A tryptophan set in a loop is the most distinctive residue at this site on RNA polymerase subunit sigma-70 from Actinomycetes. Around it, helices and loops offer a mixture of charged and nonpolar side chains. The binder studied here was a nanobody, numbered sequentially along its chain rather than by an antibody scheme. All structures and changes in binding were computed, and none was checked by experiment.

Target sequence: MNDLDEQRIRNLRTAGWGYKAIAEFCALTRDQIRSYCTTRNLDAAPVMVEHVCQWCANPIQGAARARFCSPACRHKAWRHRQKTEPMREQTCTHCGRCFAIVDKPGQKFCCHACYVRARFGTRGGRP

Starting nanobody: EVQLVESGGGVVQPGGSLRLSCVASRIILGDYPMAWYRQTPGNQRDWLATINIEGRLNYADSVKGRFTVSRDNAKNTVYLQMNSLRPEDTALYYCRDLAYSYWGQGTLVTVSS

This is the structural model for those sequences.
């Protein structure tokens, strides 16, 4: 159980979630959730809030379509997806230097002339 | 609006296999925790498995070793591979976004001889 798991457990208890629902959300066991909460006297709030941040599980008030409670959590989820997915950057055509901010598959600006010119035409740049 | 659509259900013999799919519109499934549930008539929905945003998996004891959850972000799809199916696995199967608490309409799996 890591720090992010602990943050999610605390946030979900504050949002009124029971141990079973927290375990299902976190992909942890109910016994792990119960042990964590009882040791720290984390009681569920009397009113359940179902809409929570996809990253940290903080309750979301207001925008009905919001998936994250903050831009920071959205960025953390995006960074994590990049690490755990095969590097889908790919489209830089194996130029050796990855443009990590490509957000559209099929973006061609690095594929052709940019690829050649970005390397400055020298092999002195290491691989 | 977000919609979750389950598919891949059908009739299969005991011991058989099926692969269920969950596709979402207007969201990236890899950005949130997803779970599979099933329901038989007259009973509550039972949790089967979760894949969280980080890709950690957990399974109910009743399906562990027989069912596998996977995710294909290129197709924006979460799968439930069901092997060694038993008549007791006959149910309506749902995928669910755990952070938004939205349910699909379900896909029916019938395991019978």
């Amino acid at each position: 159980m890591n720090d992010l798991d602990e943050q999610r457990i605390r946030n979900l208890r504050t949002a009124g979630w029971g141990y079973k629902a927290i375990a299902e959300f976190c992909a942890l066991t109910r016994d792990q959730i119960r042990s964590y909460c009882t040791t720290r006297n984390l009681d569920a709030a009397p009113v359940m809030v179902e809409h929570v941040c996809q990253w940290c599980a903080n309750p979301i008030q207001g925008a009905a379509r919001a998936r994250f409670c903050s831009p920071a959590c959205r960025h953390k989820a995006w960074r994590h997806r990049q690490k755990t997915e095969p590097m889908r950057e790919q489209t830089c055509t194996h130029c050796g230097r990855c443009f990590a901010i490509v957000d559209k598959p099929g973006q061609k600006f690095c594929c052709h002339a940019c690829y050649v010119r970005a390397r400055f035409g020298t092999r002195g740049g290491r691989p | 609006e977000v919609q979750l659509v389950e598919s891949g259900g059908g009739v299969v013999q005991p011991g058989g296999s099926l692969r269920l799919s969950c596709v979402a519109s207007r969201i990236i499934l890899g950005d949130y925790p997803m779970a599979w549930y099933r329901q038989t008539p007259g009973n509550q929905r039972d949790w089967l498995a979760t894949i969280n945003i980080e890709g950690r998996l957990n399974y109910a004891d009743s399906v562990k070793g027989r069912f596998t959850v996977s995710r294909d972000n290129a197709k924006n799809t979460v799968y439930l591979q069901m092997n060694s199916l038993r008549p007791e696995d006959t149910a309506l199967y749902y995928c669910r976004d755990l952070a938004y608490s939205y349910w699909g309409q379900g896909t029916l799996v019938t395991v019978s001889s």

In the starting model, the binder's CDR2 touched that tryptophan, W55, and the target's stretch from E24 to L28. CDR1 reached the target's F25, Q54 and R81, while CDR3 lay against F25 and the loop around H51. Each candidate was built on the reference, meaning the best design up to that point, and compared with it.

## Candidate 1

Once I28Q/T50L/N58V was made, the binder was predicted to grip the target far more loosely than the reference did. In CDR2, T50 and N58 had hydrogen-bonded to the target backbone at E24 and L28, which leucine and valine side chains cannot do. CDR1's I28 had no steady contact. The model found no reliable pose, so blaming the lost bonds is only an inference.

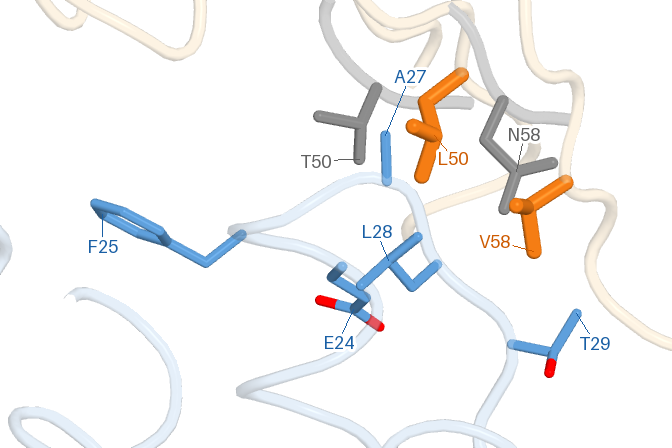
T50L/N58V beside target E24, A27 and L28, with old side chains gray, new ones orange and target residues blue. Only one of the repeated predictions is pictured each time, with dashes for its possible hydrogen bonds; only those that persist from model to model count as bonds in the text.

## Candidate 2

In silico, the Y32G/E54M/R56K variant's affinity was on par with the reference, which was retained. Glycine in CDR1 gave up most of Y32's contact with target Q54. In CDR2, methionine lost E54's salt bridge to target R8 but escaped the like charge of D5 and lay against L4, W55 and H80. Lysine kept R56's salt bridge to target D5 without its backbone hydrogen bonds. Gains and losses may have cancelled.

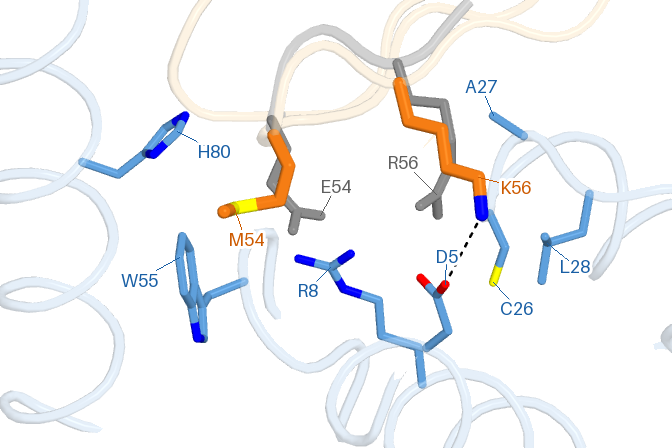
E54M/R56K with target D5, R8, W55 and H80.

## Candidate 3

Introducing E54L alone sharply lowered the binder's predicted affinity, and no dependable pose emerged. Leucine cannot pair with target R8 as glutamate did. Yet methionine could not either, so charge is an incomplete explanation. Leucine's branched shape, or the absence of the accompanying replacements, may have mattered.

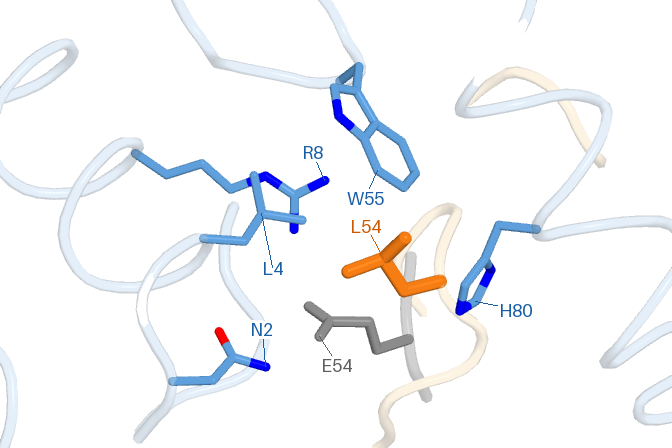
E54L near target L4, R8, W55 and H80.

## Candidate 4

Carrying R56K alone, the modelled complex appeared much less stable than the reference and had no trustworthy pose. Arginine's broad guanidinium group had paired with target D5 while bonding to the backbone of C26 and A27. Lysine keeps the charge but has less capacity for such a network. The contacts do not explain why it was tolerated in candidate 2.

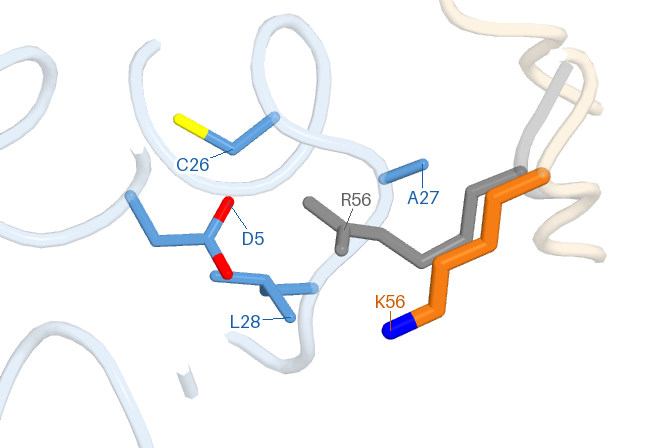
R56K, overlaid on the earlier design's pose, with target D5, C26, A27 and L28.

## Candidate 5

With D31E/N58D/S101H made, the binder was expected to hold the target far more weakly, and it could not be placed reliably. Glutamate lengthened the CDR1 side chain paired with target R81, and histidine added bulk in CDR3 beside target E50. Aspartate removed N58's ability to donate a hydrogen bond, potentially important next to the backbone of target L28. Their separate effects remained unknown.

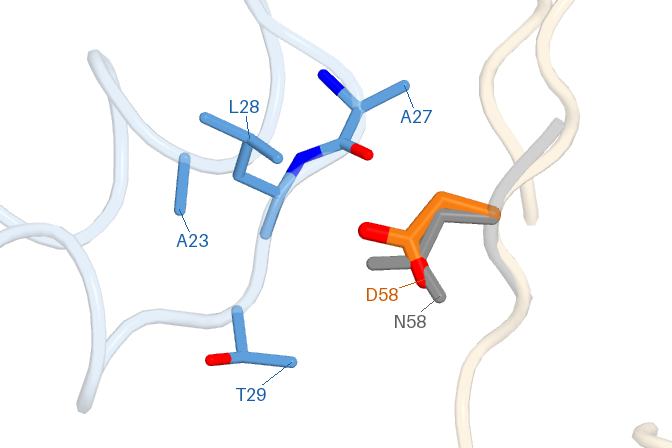
N58D, overlaid on the earlier design's pose, near target A27, L28 and T29.

## Candidate 6

The Y32M/E54K/L98G variant's computed affinity declined steeply relative to the reference, with no convincing pose. Lysine reversed the charge that had paired with target R8, plausibly causing repulsion. Glycine also removed the CDR3 leucine that rested on target F25, and methionine replaced the ring that touched target Q54.

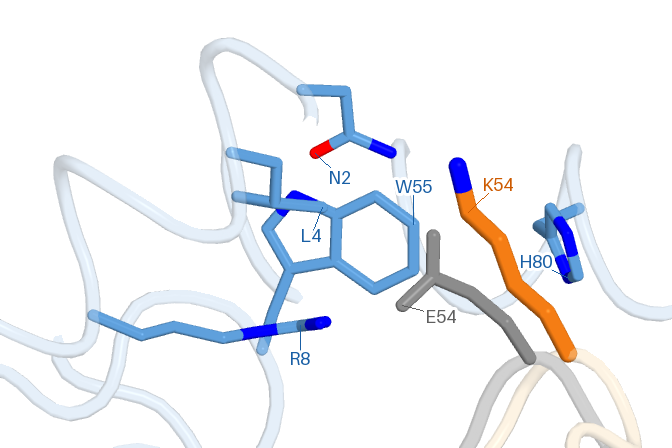
E54K, overlaid on the earlier design's pose, with target R8, W55 and H80.

## Candidate 7

Introducing P33Q/A99F greatly reduced predicted affinity and left the binding position uncertain. Binder P33 in CDR1 and A99 in CDR3 had both touched target F25, and A99 had made a backbone hydrogen bond with target V52. Larger side chains may have crowded this close approach.

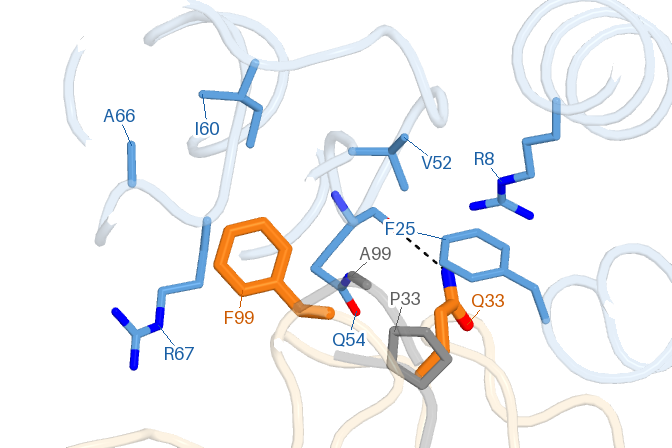
P33Q/A99F among target F25, V52 and Q54.

## Candidate 8

Carrying D31A/R56W, the complex appeared less stable than the reference in the prediction. Alanine lost the salt bridge to target R81. Tryptophan only grazed target A27, giving up arginine's pairing with D5 and its backbone bonds. Binder I53 gained contact with target Q54, and binder D97 paired with target R67, but these apparently did not compensate.

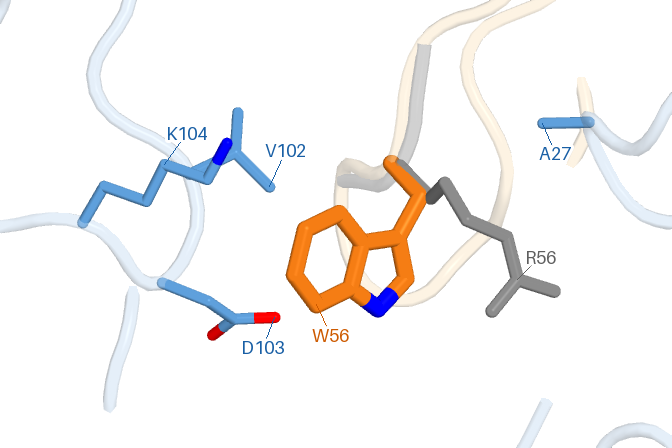
R56W near target A27, V102, D103 and K104, with the old binder overlaid on the new pose.

## Candidate 9

Once E54H was made, the predicted grip was far looser than the reference's, and no pose was well supported. Histidine is rigid and lacks the negative charge that met target R8. As with leucine, its shape may have fitted beside target W55 and H80 less readily than a flexible, unbranched chain.

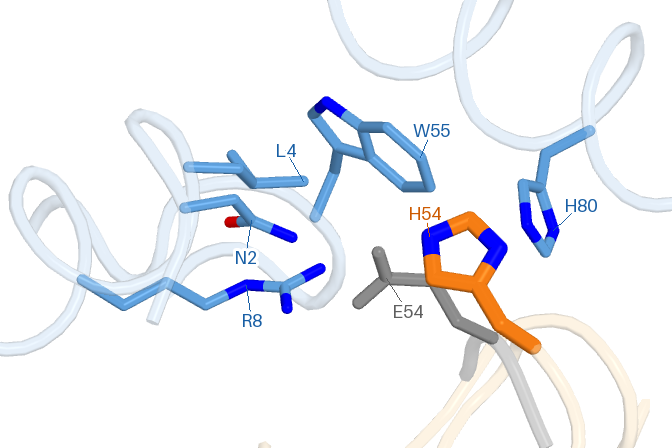
E54H, overlaid on the earlier design's pose, beside target R8, W55 and H80.

## Candidate 10

In silico, the D31E/I53T/N58L variant's affinity fell far below the reference, without a credible pose. Threonine offered less nonpolar surface than CDR2's I53 had presented to target W55. Leucine could not reproduce N58's bond to the target backbone, and glutamate may have shifted the pairing with target R81. Any of these could have contributed.

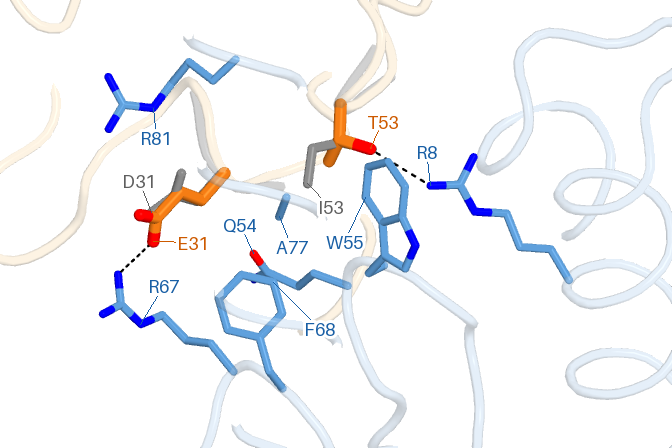
D31E/I53T with target W55, F68 and R81.

## Candidate 11

Introducing I28T/P33V into CDR1 raised predicted affinity, and this design became the reference. Valine kept proline's contact with target F25 and added a backbone hydrogen bond to target Q54. Unlike proline, valine has a backbone NH to donate, which may explain the gain, although it was not tested alone. Threonine just brushed target R81.

Elsewhere, binder I53 reached target Q54 and F68, and binder D97 bonded to Q54. Binder Y37 lost its packing against target E24, and A99 lost its backbone bond to target V52.

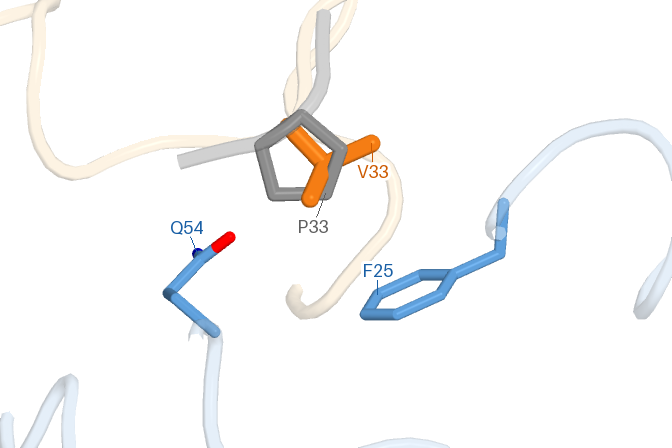
P33V with target F25 and Q54.

## Candidate 12

Carrying Y32K/T50Y/S101K, the computed complex appeared far less stable than the new reference, and its arrangement was unresolved. Y32 had by then hydrogen-bonded to target R67, so lysine risked repulsion there. Tyrosine was probably too bulky for T50's place against target E24 and A27. The lysine at 101 replaced a serine bonded to target E50, and any benefit from its complementary charge could not be seen.

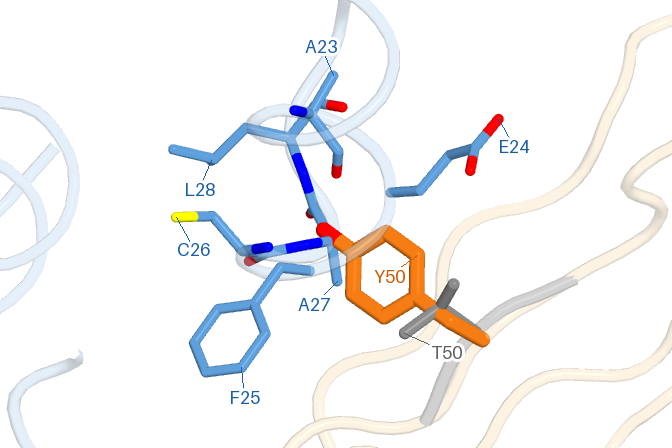
T50Y, overlaid on the earlier design's pose, beside target E24, F25 and A27.

## Candidate 13

After N52S/E54G/S101T was made, the binder was predicted to grip much more loosely, with no settled pose. Glycine removed both the salt bridge to target R8 and the side chain lying against W55 and H80, a plausible main cause. However, serine also shortened CDR2's N52 beside target A27, and threonine added a branch near target E50.

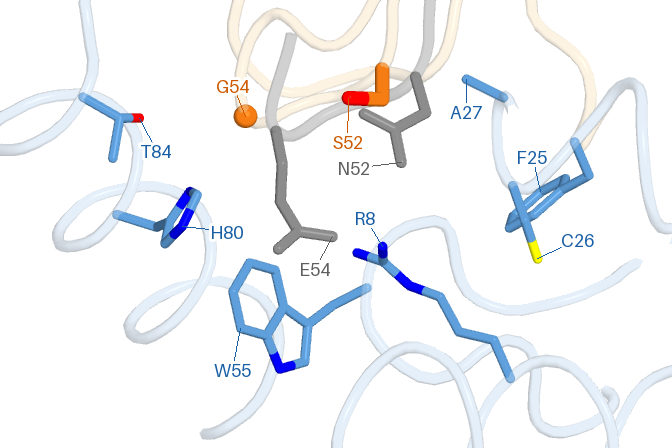
N52S/E54G with target R8, A27, W55 and H80.

## Candidate 14

The A99G variant's computed affinity improved over the reference, and it was carried forward. Alanine had rested against target V52 and Q54, whereas glycine restored the backbone-to-backbone hydrogen bond with V52. Removing the methyl group probably let CDR3 sit closer. Binder L98 also gained a backbone bond to target Q54, although D97 lost its bond there and binder Y100 lost its bond to target H51 and contact with R67.

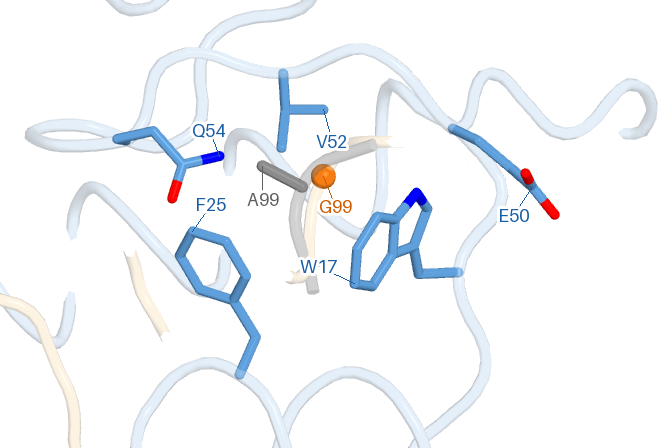
A99G near target F25, V52 and Q54.

## Candidate 15

Introducing R56M/Y100V lowered predicted affinity drastically. Methionine only skimmed target A27, losing arginine's salt bridge to D5 and its backbone bonds. In CDR3, tyrosine had lain against target H51 and R65, while the shorter valine made only glancing contacts. Both positions lost purchase, so neither alone could be blamed.

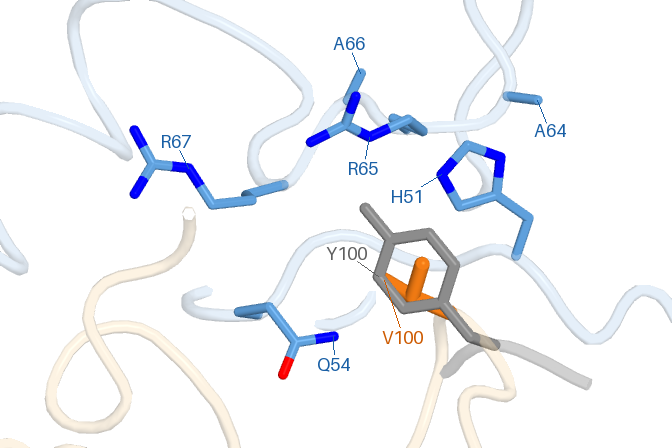
Y100V with target H51, A64, R65 and R67.

## Candidate 16

Carrying L57I, the modelled complex appeared about as stable as the reference, which stayed in place. Both isomers only grazed target A27, suggesting that this CDR2 position contributed little. A new contact between binder T28 and target R81 brought no clear benefit.

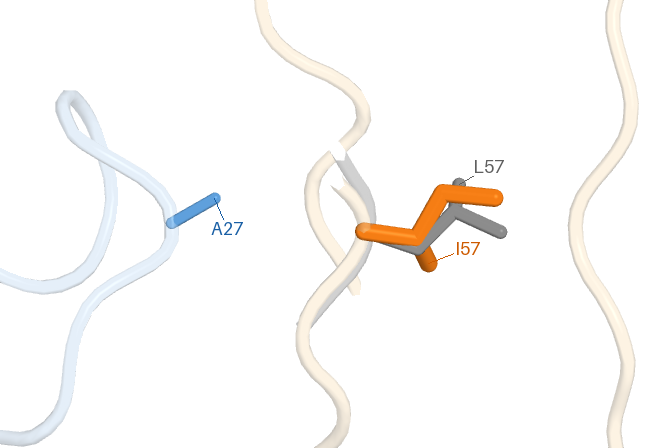
L57I beside target A27.

## Candidate 17

Once L29S/N52I/Y100L was made, the binder was predicted to grip more tightly, and it became the reference. CDR1 position 29, previously without steady contact, formed a backbone hydrogen bond to target R81. Isoleucine settled against target C26 and A27, a small nonpolar patch that asparagine had only brushed. Leucine kept tyrosine's contact with target H51 and exchanged R65 for R67. The credit belonged to the set.

Binder Y37 regained its packing on target E24, D97 bonded to target Q54 again, and E54 no longer lay close to target D5. Against that, binder Y32 lost its packing on target Q54 and R67, and binder R26 approached the like-charged target R65.

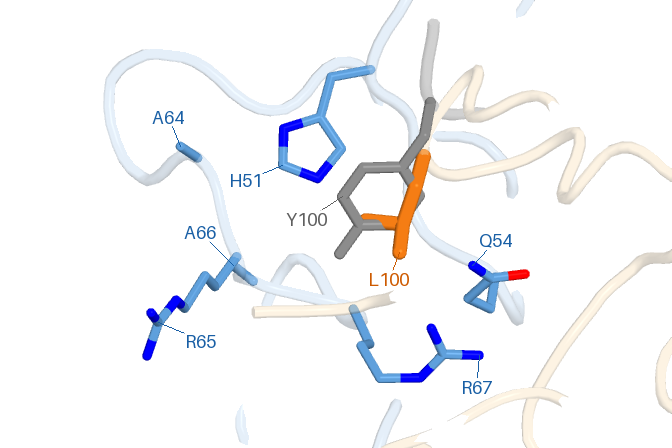
Y100L with target H51, R65 and R67.

## Candidate 18

In silico, the R56K/G99L/S101K variant's affinity dropped far below the reference, and no reliable pose was found. Lysine again replaced the arginine bonded to target D5 and the C26 backbone. Leucine probably crowded glycine's approach to target V52, and the other lysine removed the serine hydroxyl bonded to target E50.

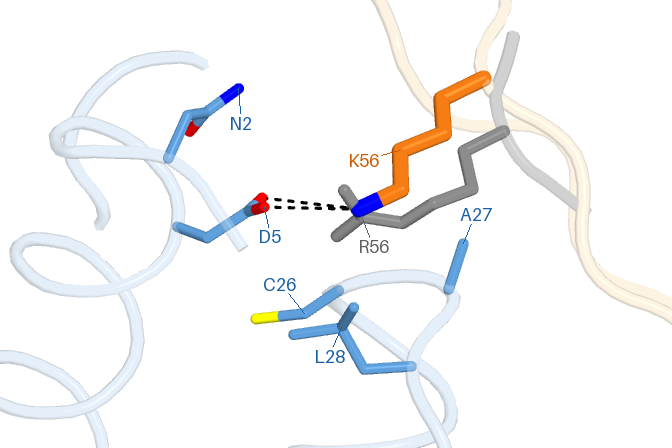
R56K with target D5, C26, A27 and L28.

## The resulting design

Candidate 17 was the best overall, carrying I28T/L29S/P33V/N52I/A99G/Y100L. Its interface was modelled with confidence, and its predicted binding was far better than that of the starting nanobody.

Final nanobody: EVQLVESGGGVVQPGGSLRLSCVASRITSGDYVMAWYRQTPGNQRDWLATIIIEGRLNYADSVKGRFTVSRDNAKNTVYLQMNSLRPEDTALYYCRDLGLSYWGQGTLVTVSS

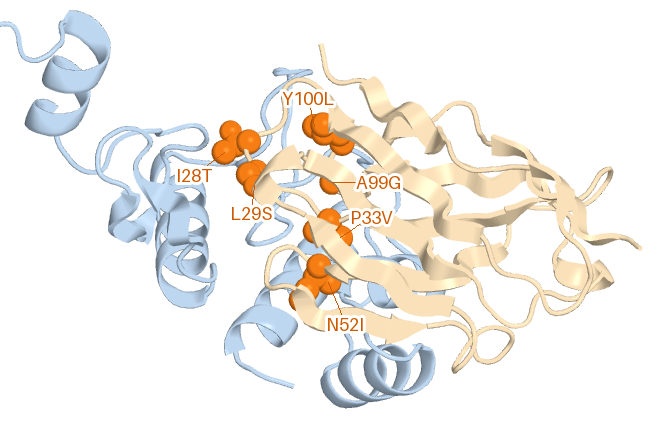
The whole final complex, with the target pale blue, the binder pale orange and side chains that differ from the start as orange spheres.

## What the predictions favored

In CDR2, the predictions favored keeping binder E54 against target R8, W55 and H80, and binder R56 against target D5 and the C26 backbone. Methionine and lysine were tolerated there only together and alongside Y32G. Compact polar side chains at binder 50 and 58 bonded to the target backbone, while isoleucines at 52 and 53 covered target A27 and W55, respectively. Framework Y37 and W47 held target E24.

In CDR1, the favored design had aspartate at 31 for target R81, serine at 29, and valine at 33 to touch target F25 while bonding through its backbone to Q54. In CDR3, it had leucines at 98 and 100 against target F25 and H51, glycine at 99 for the backbone bond to target V52, and serine at 101 for target E50.

The predictions argued against bulk at binder 50 or 99, leucine, histidine or positive charge at 54, and giving up the polar contacts at 56 and 58. Warnings drawn from combined replacements remained tentative, and the clearest isolated gain in predicted binding came from making position 99 smaller.